# Substitutions in a minibinder against a bacterial SAM-dependent methyltransferase

Target, a bacterial SAM-dependent methyltransferase: MVELAEIEPEHRALEPSAGTGNLLKAIGPSPDKVAVEINPGLVELLARAGFSGLHIHQGDFLECNGEIGAFDRIVMNPPFSKGVDIKHIRHALDHLRPGGVLVALCANGSRQRNALQPLADLWEDLPPGSFKEAGTGVNVALLVIRH

Starting binder: SMSIEELKYRIANTFQKIQLFERFFERAQKNGNKEAAEFYAEEIQFYAKRFFRLIFRLLAKLEEQQ

Predicted starting complex, target first:
């Protein structure tokens, strides 16, 4: 029942992040986590956060071609501009073990729906936020892909 | 327990707060304001934890209704 919502101790988890840095803390006490982050300031932030079992790979996730291994769980909030979210999600799928699960956010535009929605076992439109001081709201979708 | 609709609204609002603090963090870094950058980094961490726990609650609830 909670298999999609919870990472088990034997699971290897990846966060290919471009700025949020904190997805892995929210997914629970997995002892084997990898974060990929290109921004050295955010790498420093991740290192100081004290995540148990975290390996930080500094680099561009799109340039990782197997050196980080494969994963049972991937959780991601990729950059959204210019279809970068599509590229990141597709690249992450190449790192997903058989029986693995990817949970991602993406922009909820026609390009994303055409490219990603056919792959998704779950697609949920998120409402725009009501906190207007945050700036322009982006239409966001939550998706789940099972391998 | 929260409804699916309530969870979605909380997720969206938490996402907006993360986006705001990420912009403030980037600005503080560019300006060399280390104290402000540290503050915004802590806020990002707090709201990111809440955000993804809400997402996992939503996923669990959607699975229950299948």
């Amino acid at each position: 029942m909670v298999e999609l919502a919870e990472i088990e101790p034997e699971h290897r988890a990846l966060e290919p992040s471009a700025g949020t840095g904190n997805l892995l803390k929210a997914i629970g006490p997995s002892p084997d986590k990898v974060a990929v982050e290109i921004n050295p300031g955010l790498v420093e932030l991740l290192a100081r956060a004290g995540f148990s079992g975290l390996h930080i790979h500094q680099g561009d996730f799109l340039e990782c071609n197997g050196e980080i291994g494969a994963f049972d769980r991937i959780v991601m909030n990729p950059p959204f501009s210019k279809g970068v979210d599509i590229k990141h999600i597709r690249h992450a799928l190449d790192h997903l073990r058989p029986g693995g699960v990817l949970v991602a956010l993406c922009a909820n535009g026609s390009r994303q729906r055409n490219a990603l929605q056919p792959l998704a076992d779950l697609w949920e439109d998120l409402p725009p936020g009501s906190f207007k001081e945050a700036g322009t709201g982006v239409n966001v979708a939550l998706l789940v892909i099972r391998h | 327990s929260m409804s699916i609709e309530e969870l979605k609204y909380r997720i969206a609002n938490t996402f907006q707060k993360i986006q705001l603090f990420e912009r403030f963090f980037e600005r503080a870094q560019k300006n060399g304001n280390k104290e402000a950058a540290e503050f915004y980094a802590e806020e990002i961490q707090f709201y990111a934890k809440r955000f993804f726990r809400l997402i996992f609650r939503l996923l669990a609830k959607l699975e229950e209704q299948q």

Every structure and binding outcome here is a computed prediction, and nothing has been measured.

1. Q: Good or bad for predicted binding: Glu22 to Lys, Tyr40 to Asn, Arg53 to Met and Leu62 to Lys? Of these binder residues, only Leu62 has steady contacts, with the target's Leu122 and Glu124.

A: Neither, so the start remains the running best. Lys62 gives up Leu122 but forms a salt bridge with Glu124, perhaps an even trade. Met53 reaches the target's Met1, and Lys22 grazes its Asn77.

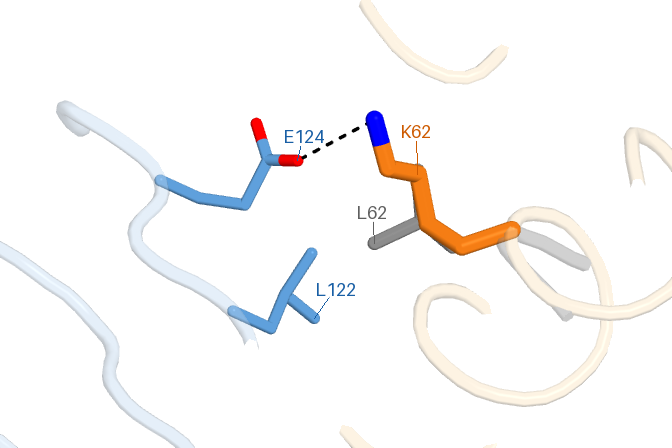
Leu62 to Lys beside Leu122 and Glu124, with the old side chain gray, the new one orange and target residues blue. Each close-up shows one of several predicted models, with close polar atoms joined by dashes; some don't hold up in repeat predictions, and the text doesn't count them.

2. Q: Is predicted binding diminished by Phe15 to His with Glu64 to Ala? Phe15 lies against the target's Phe80, Leu105 and Val140, while Glu64 has no lasting contact.

A: No, it is greatly enhanced, and this becomes the running best. His15 stays against Phe80 and hydrogen-bonds to the target's Asn77, which a phenyl ring cannot do. Ala64 makes no contact, so histidine is the likelier cause, though neither substitution is tested alone.

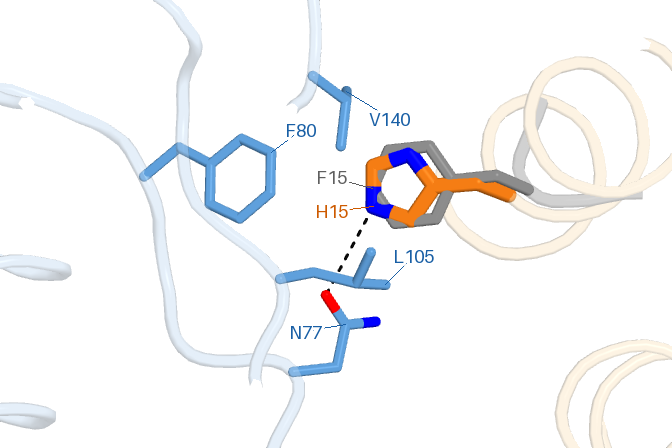
Phe15 to His among the target's Asn77, Phe80, Leu105 and Val140.

3. Q: Does Gln16 to Leu with Glu63 to Asp improve predicted binding? Gln16 rests on the target's Gly129, Phe131 and Ala134 and hydrogen-bonds to the backbone of Ser130 and Phe131. Glu63 brushes the target's Arg146.

A: No, it is roughly neutral, and the pair is dropped. Leu16 loses the hydrogen bonds but lies along the same loop, from Gly129 to Gly137, so nonpolar contact may compensate. Asp63 only skims the target's Met1 and Val2.

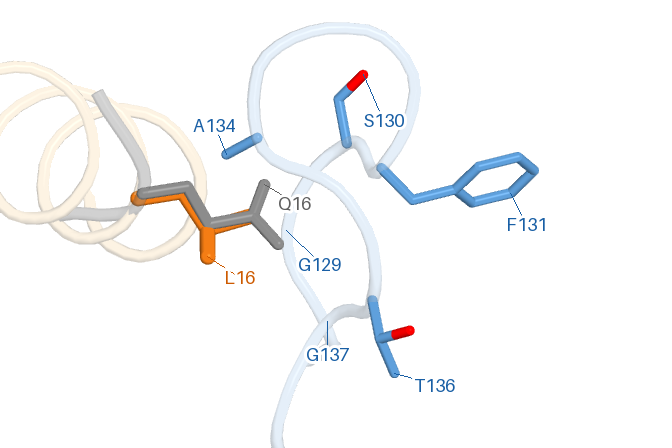
Gln16 to Leu by the target's Gly129, Ser130, Phe131 and Ala134.

4. Q: Good or bad for predicted binding: Glu38 to Met, Phe52 to Trp, Ala60 to Ile and Glu63 to Asp? In that order, the old residues form a salt bridge with the target's Arg48, contact its Leu23, and graze its Val2 and Arg146.

A: Neither, and none is kept. Trp52 adds the target's Val75 and Val103, Ile60 meets its Ala5, and Asp63 hydrogen-bonds to the backbone of its Met1 and Val2. Losing the salt bridge may offset these gains.

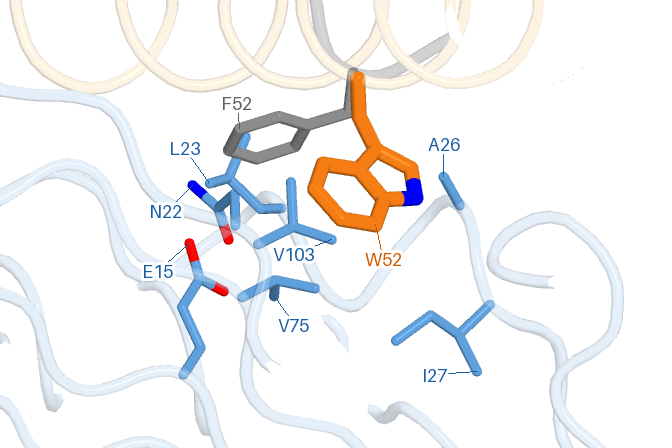
Phe52 to Trp near the target's Leu23, Val75 and Val103.

5. Q: Is predicted binding diminished in the Phe51 to Leu variant? Phe51, in the binder's second helix, sits against the target's Leu105.

A: No, it is enhanced, giving a new running best. Leu51 touches the target's Leu23 as well as Leu105, and the binder's Ile55 now reaches Leu105 too. A smaller, branched side chain probably lets the helix settle better onto this hydrophobic patch.

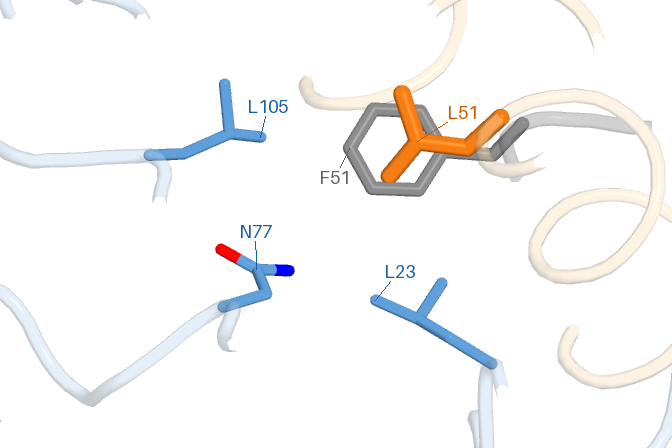
Phe51 to Leu with the target's Leu23, Asn77 and Leu105.

6. Q: Does Ala12 to Val improve predicted binding? Ala12, in the first helix, lightly touches the target's Leu126, Pro127 and Gly129.

A: No, it changes little, and alanine stays. Val12 presses on the target's Pro127, Gly129 and Val140, but the binder's Ile11 loses the target's Leu126, so one contact may simply replace another.

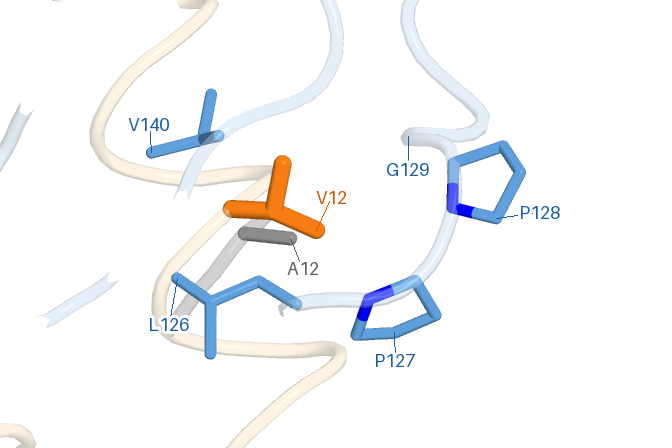
Ala12 to Val beside the target's Leu126, Pro127, Gly129 and Val140.

7. Q: Good or bad for predicted binding: Glu63 to His? In the running best, Glu63 lies against the target's Val2 and Leu4.

A: Neither, so glutamate remains. His63 only brushes the target's Met1 and Val2, which suggests that this meeting of chain ends contributes little.

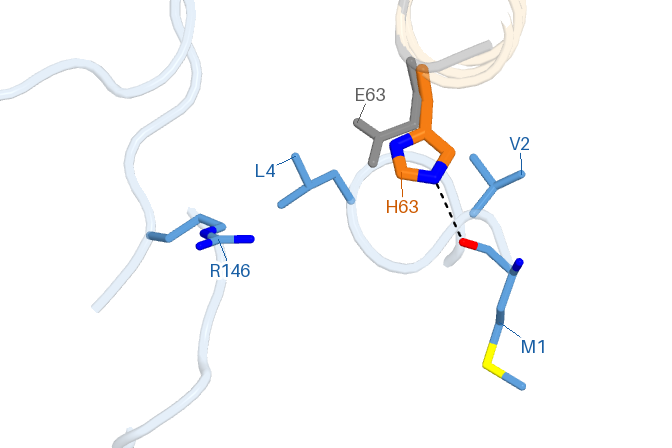
Glu63 to His near the target's Met1, Val2, Leu4 and Arg146.

8. Q: Is predicted binding diminished in the Ala48 to Phe variant? Ala48, in the second helix, sits against the target's Gly21.

A: Yes, and alanine is retained. Phe48 contacts the target's Asn77 instead. A methyl group can approach a glycine closely, whereas a ring may be too bulky here and may crowd the asparagine that partners the binder's His15.

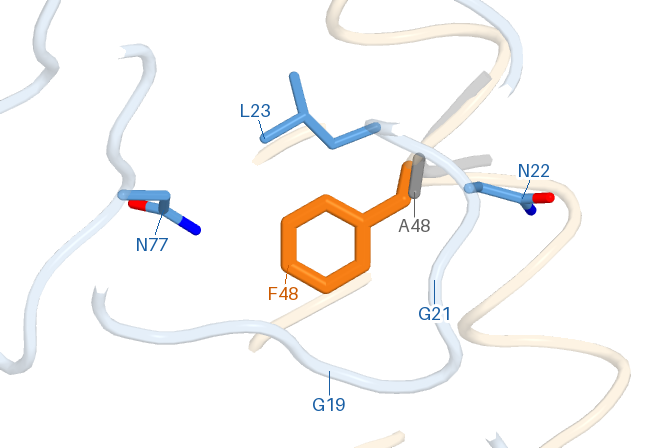
Ala48 to Phe near the target's Gly21, Asn22 and Asn77.

9. Q: Does Leu51 to Tyr with Ala60 to Met improve predicted binding? Leu51 contacts the target's Leu23 and Leu105, and Ala60 its Val2.

A: No, it makes it much worse, and both are discarded. Tyr51 keeps Leu105 but loses Leu23, while Met60 finds no steady partner. Since leucine also outperforms phenylalanine here, the ring is the likelier culprit, perhaps aggravated by a hydroxyl in greasy surroundings. A cost from Met60 cannot be excluded.

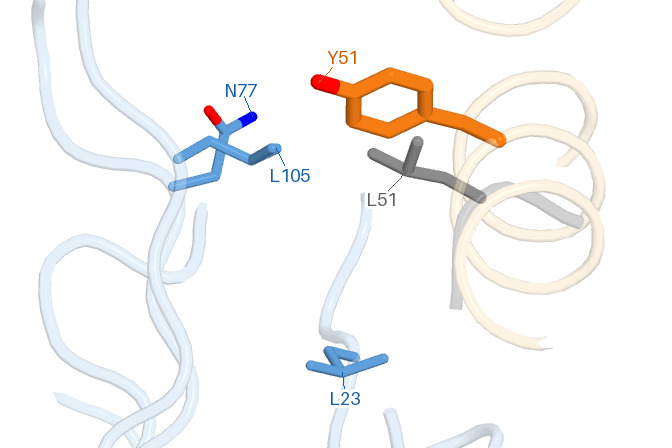
Leu51 to Tyr with the target's Leu23, Asn77 and Leu105.

10. Q: Good or bad for predicted binding: Lys49 to Asp with Arg53 to Glu? Lys49 touches the target's Ala26, and Arg53 has no regular partner.

A: Neither, and the running best stands. Asp49 grazes the target's Asn22 and Lys25, while Glu53 stays free. Charge at these positions seems to matter little.

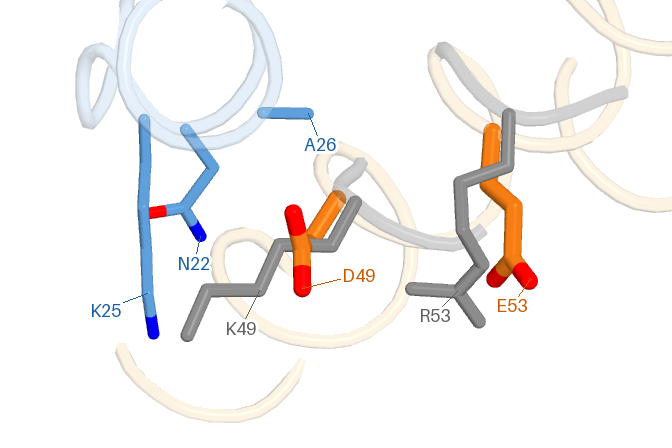
Lys49 to Asp and Arg53 to Glu near the target's Asn22, Lys25 and Ala26.

11. Q: Is predicted binding diminished by Leu20 to Met, Phe25 to Leu, Ala48 to Thr and Lys49 to Asp? On the target, Leu20 contacts Phe131, Glu133 and Ala134; Phe25 contacts Thr20, Leu42 and Leu45; Ala48 meets Gly21; and Lys49 meets Ala26.

A: No, it is enhanced, and all four enter the running best. Met20 keeps the same partners, Leu25 keeps only Leu42, Thr48 skims the target's Glu15, Thr20 and Asn22, and Asp49 settles against Asn22. The binder's Glu42 also gains the target's Leu45, and its Leu51 the target's Asn77. The helices may seat better, but no single substitution can be credited.

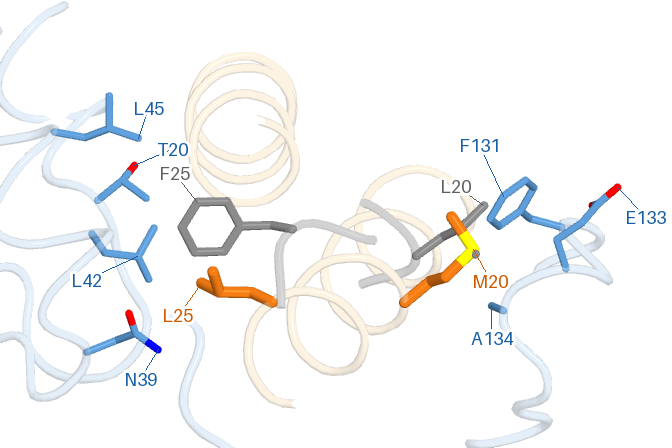
Leu20 to Met and Phe25 to Leu with the target's Phe131, Glu133, Ala134, Leu42 and Leu45.

12. Q: Do Lys17 to Tyr, Leu25 to Lys, Gln29 to His and Glu42 to Lys improve predicted binding? Lys17, Leu25 and Glu42 rest on the target's Phe131, Leu42 and Leu45 respectively, and Gln29 hydrogen-bonds to its Asn39.

A: No, they make it worse and are dropped. Tyr17 and Lys42 keep their partners, but Lys25 hardly reaches the target's Leu42 and His29 loses the hydrogen bond. Either loss could contribute, and a charged side chain is generally a poor match for leucine.

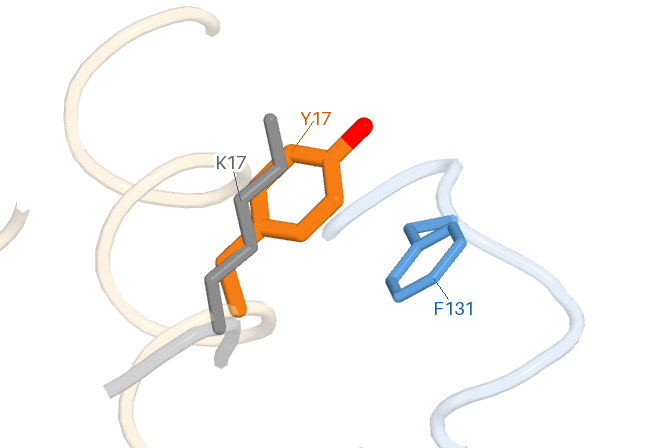
Lys17 to Tyr beside the target's Phe131.

13. Q: Good or bad for predicted binding: Arg53 to Glu alone? Arg53 now brushes the target's Ala26.

A: Neither, so arginine stays. Glu53 just grazes the target's Asn22, as fits a peripheral position that tolerates either charge.

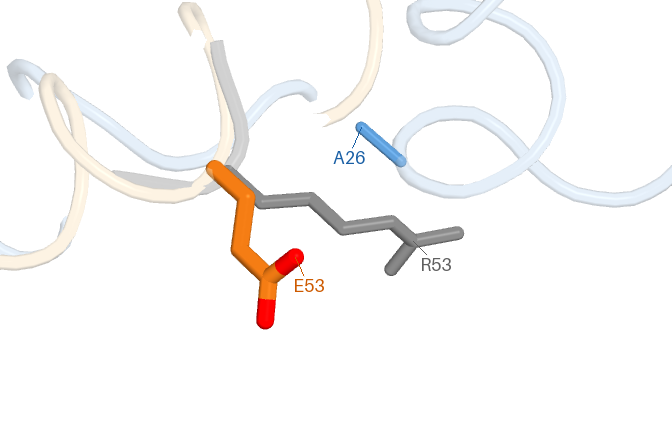
Arg53 to Glu near the target's Ala26.

14. Q: Is predicted binding diminished in the Phe39 to Met variant? Phe39, in the second helix, has no steady target contact.

A: No, it is about the same, and the substitution is not kept. Met39 is likewise out of reach, which probably explains the indifference.

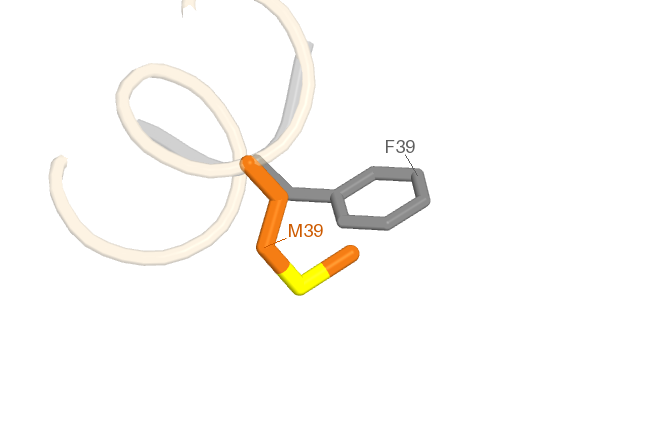
Phe39 to Met, with no target residue close enough to draw.

15. Q: Do Tyr9 to Asn, Ala12 to Phe, Asn13 to Tyr and Gln16 to Met improve predicted binding? Tyr9 rests on the target's Pro127, and Ala12 grazes the same loop. Asn13 hydrogen-bonds to the target's Ser130, and Gln16 to the backbone of its Ser130, Phe131 and Thr136.

A: No, they make it worse, and the running best holds. Phe12 spreads over the target's Leu126, Pro127, Val138 and Val140, while Asn9 meets its Phe131 and Met16 its Val138. Tyr13 loses contact, and the hydrogen bonds from positions 13 and 16 vanish. Leu16 was tolerated earlier, so the combined losses or the bulk of Phe12 may be responsible.

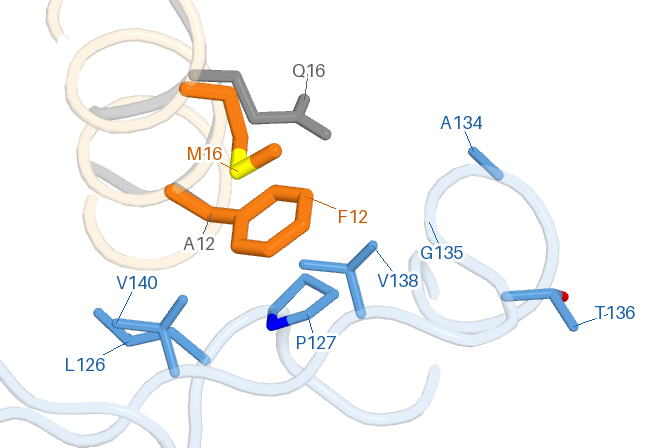
Ala12 to Phe and Gln16 to Met by the target's Leu126, Pro127, Val138 and Val140.

16. Q: Good or bad for predicted binding: Ala12 to Val in the present running best? Ala12 still skims the target's Leu126, Pro127 and Gly129.

A: Neither, and it is not adopted. Val12 sits more firmly on those residues, but the binder's Ile11 again loses Leu126, suggesting the same trade.

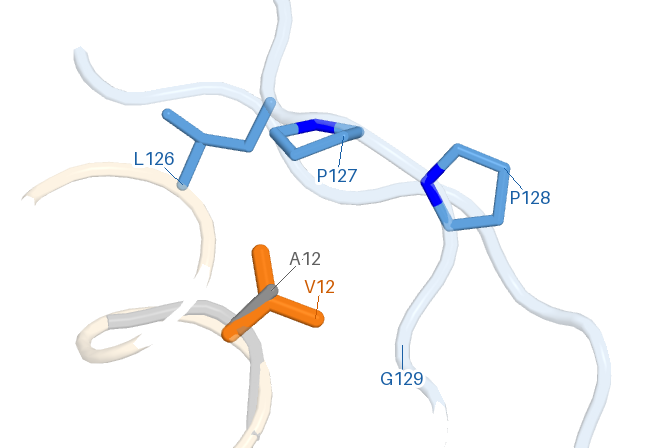
Ala12 to Val with the target's Leu126, Pro127, Pro128 and Gly129.

17. Q: Is predicted binding diminished when Ala12 to Val joins Arg53 to Glu? Ala12 lightly touches the target's Leu126, Pro127 and Gly129, and Arg53 its Ala26.

A: No, it is roughly unchanged, and neither is kept. Val12 contacts Leu126 and Gly129, the binder's Ile11 once more loses Leu126, and Glu53 has no steady partner. The pair behaves much as each does alone.

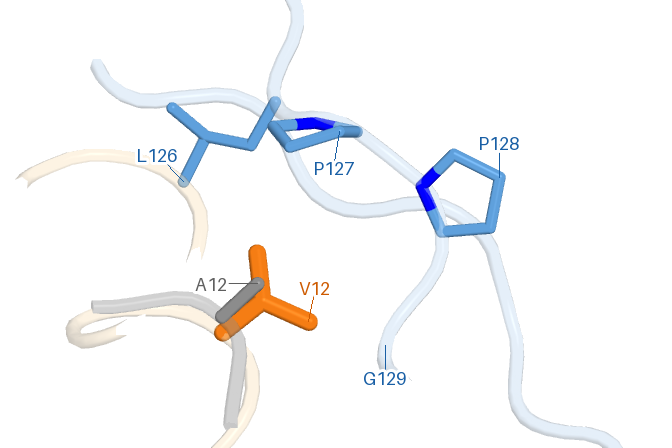
Ala12 to Val against the target's loop from Leu126 to Gly129.

The best design overall is design 11, predicted to bind far better than the start, with a confidently modelled interface. It carries His15, Met20, Leu25, Thr48, Asp49, Leu51 and Ala64.

Final binder: SMSIEELKYRIANTHQKIQMFERFLERAQKNGNKEAAEFYAEEIQFYTDRLFRLIFRLLAKLEAQQ

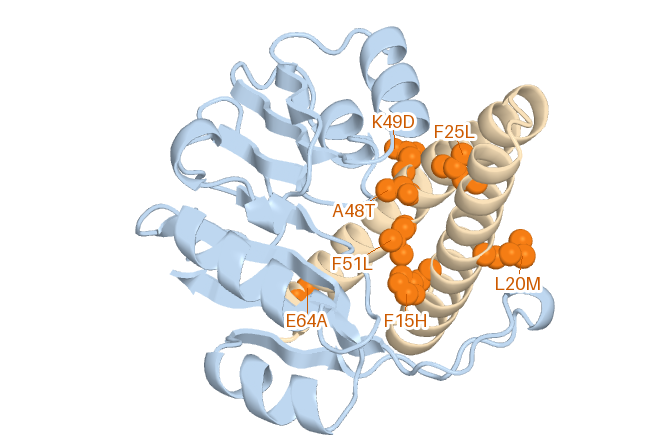
The final complex, with the target pale blue, the binder pale orange and side chains that differ from the start as orange spheres.

What does this target want? On the binder's first helix, the predictions favor histidine at 15, able to hydrogen-bond to the target's Asn77 while lying against its Phe80. Asn13 and Gln16 supply hydrogen bonds to the target's loop around Ser130, Met20 covers its Phe131 and Ala134, and Lys8 pairs with its Glu124. Position 12 accepts alanine or valine.

On the second helix, the predictions favor leucine at 51, beside the target's Leu105, and a small residue such as alanine or threonine at 48. The binder's hydrophobic Phe52, Phe56, Ile55 and Leu59 together cover the target's Leu23, Val75, Val103 and Leu142. Binder positions 39, 53 and 63 appear tolerant.

The predictions disfavor aromatic rings at binder positions 48 and 51. Less certainly, because these changes come in groups, they argue against removing the hydrogen bonds at 13 and 16 together, and against a charge at 25 combined with the loss of Gln29.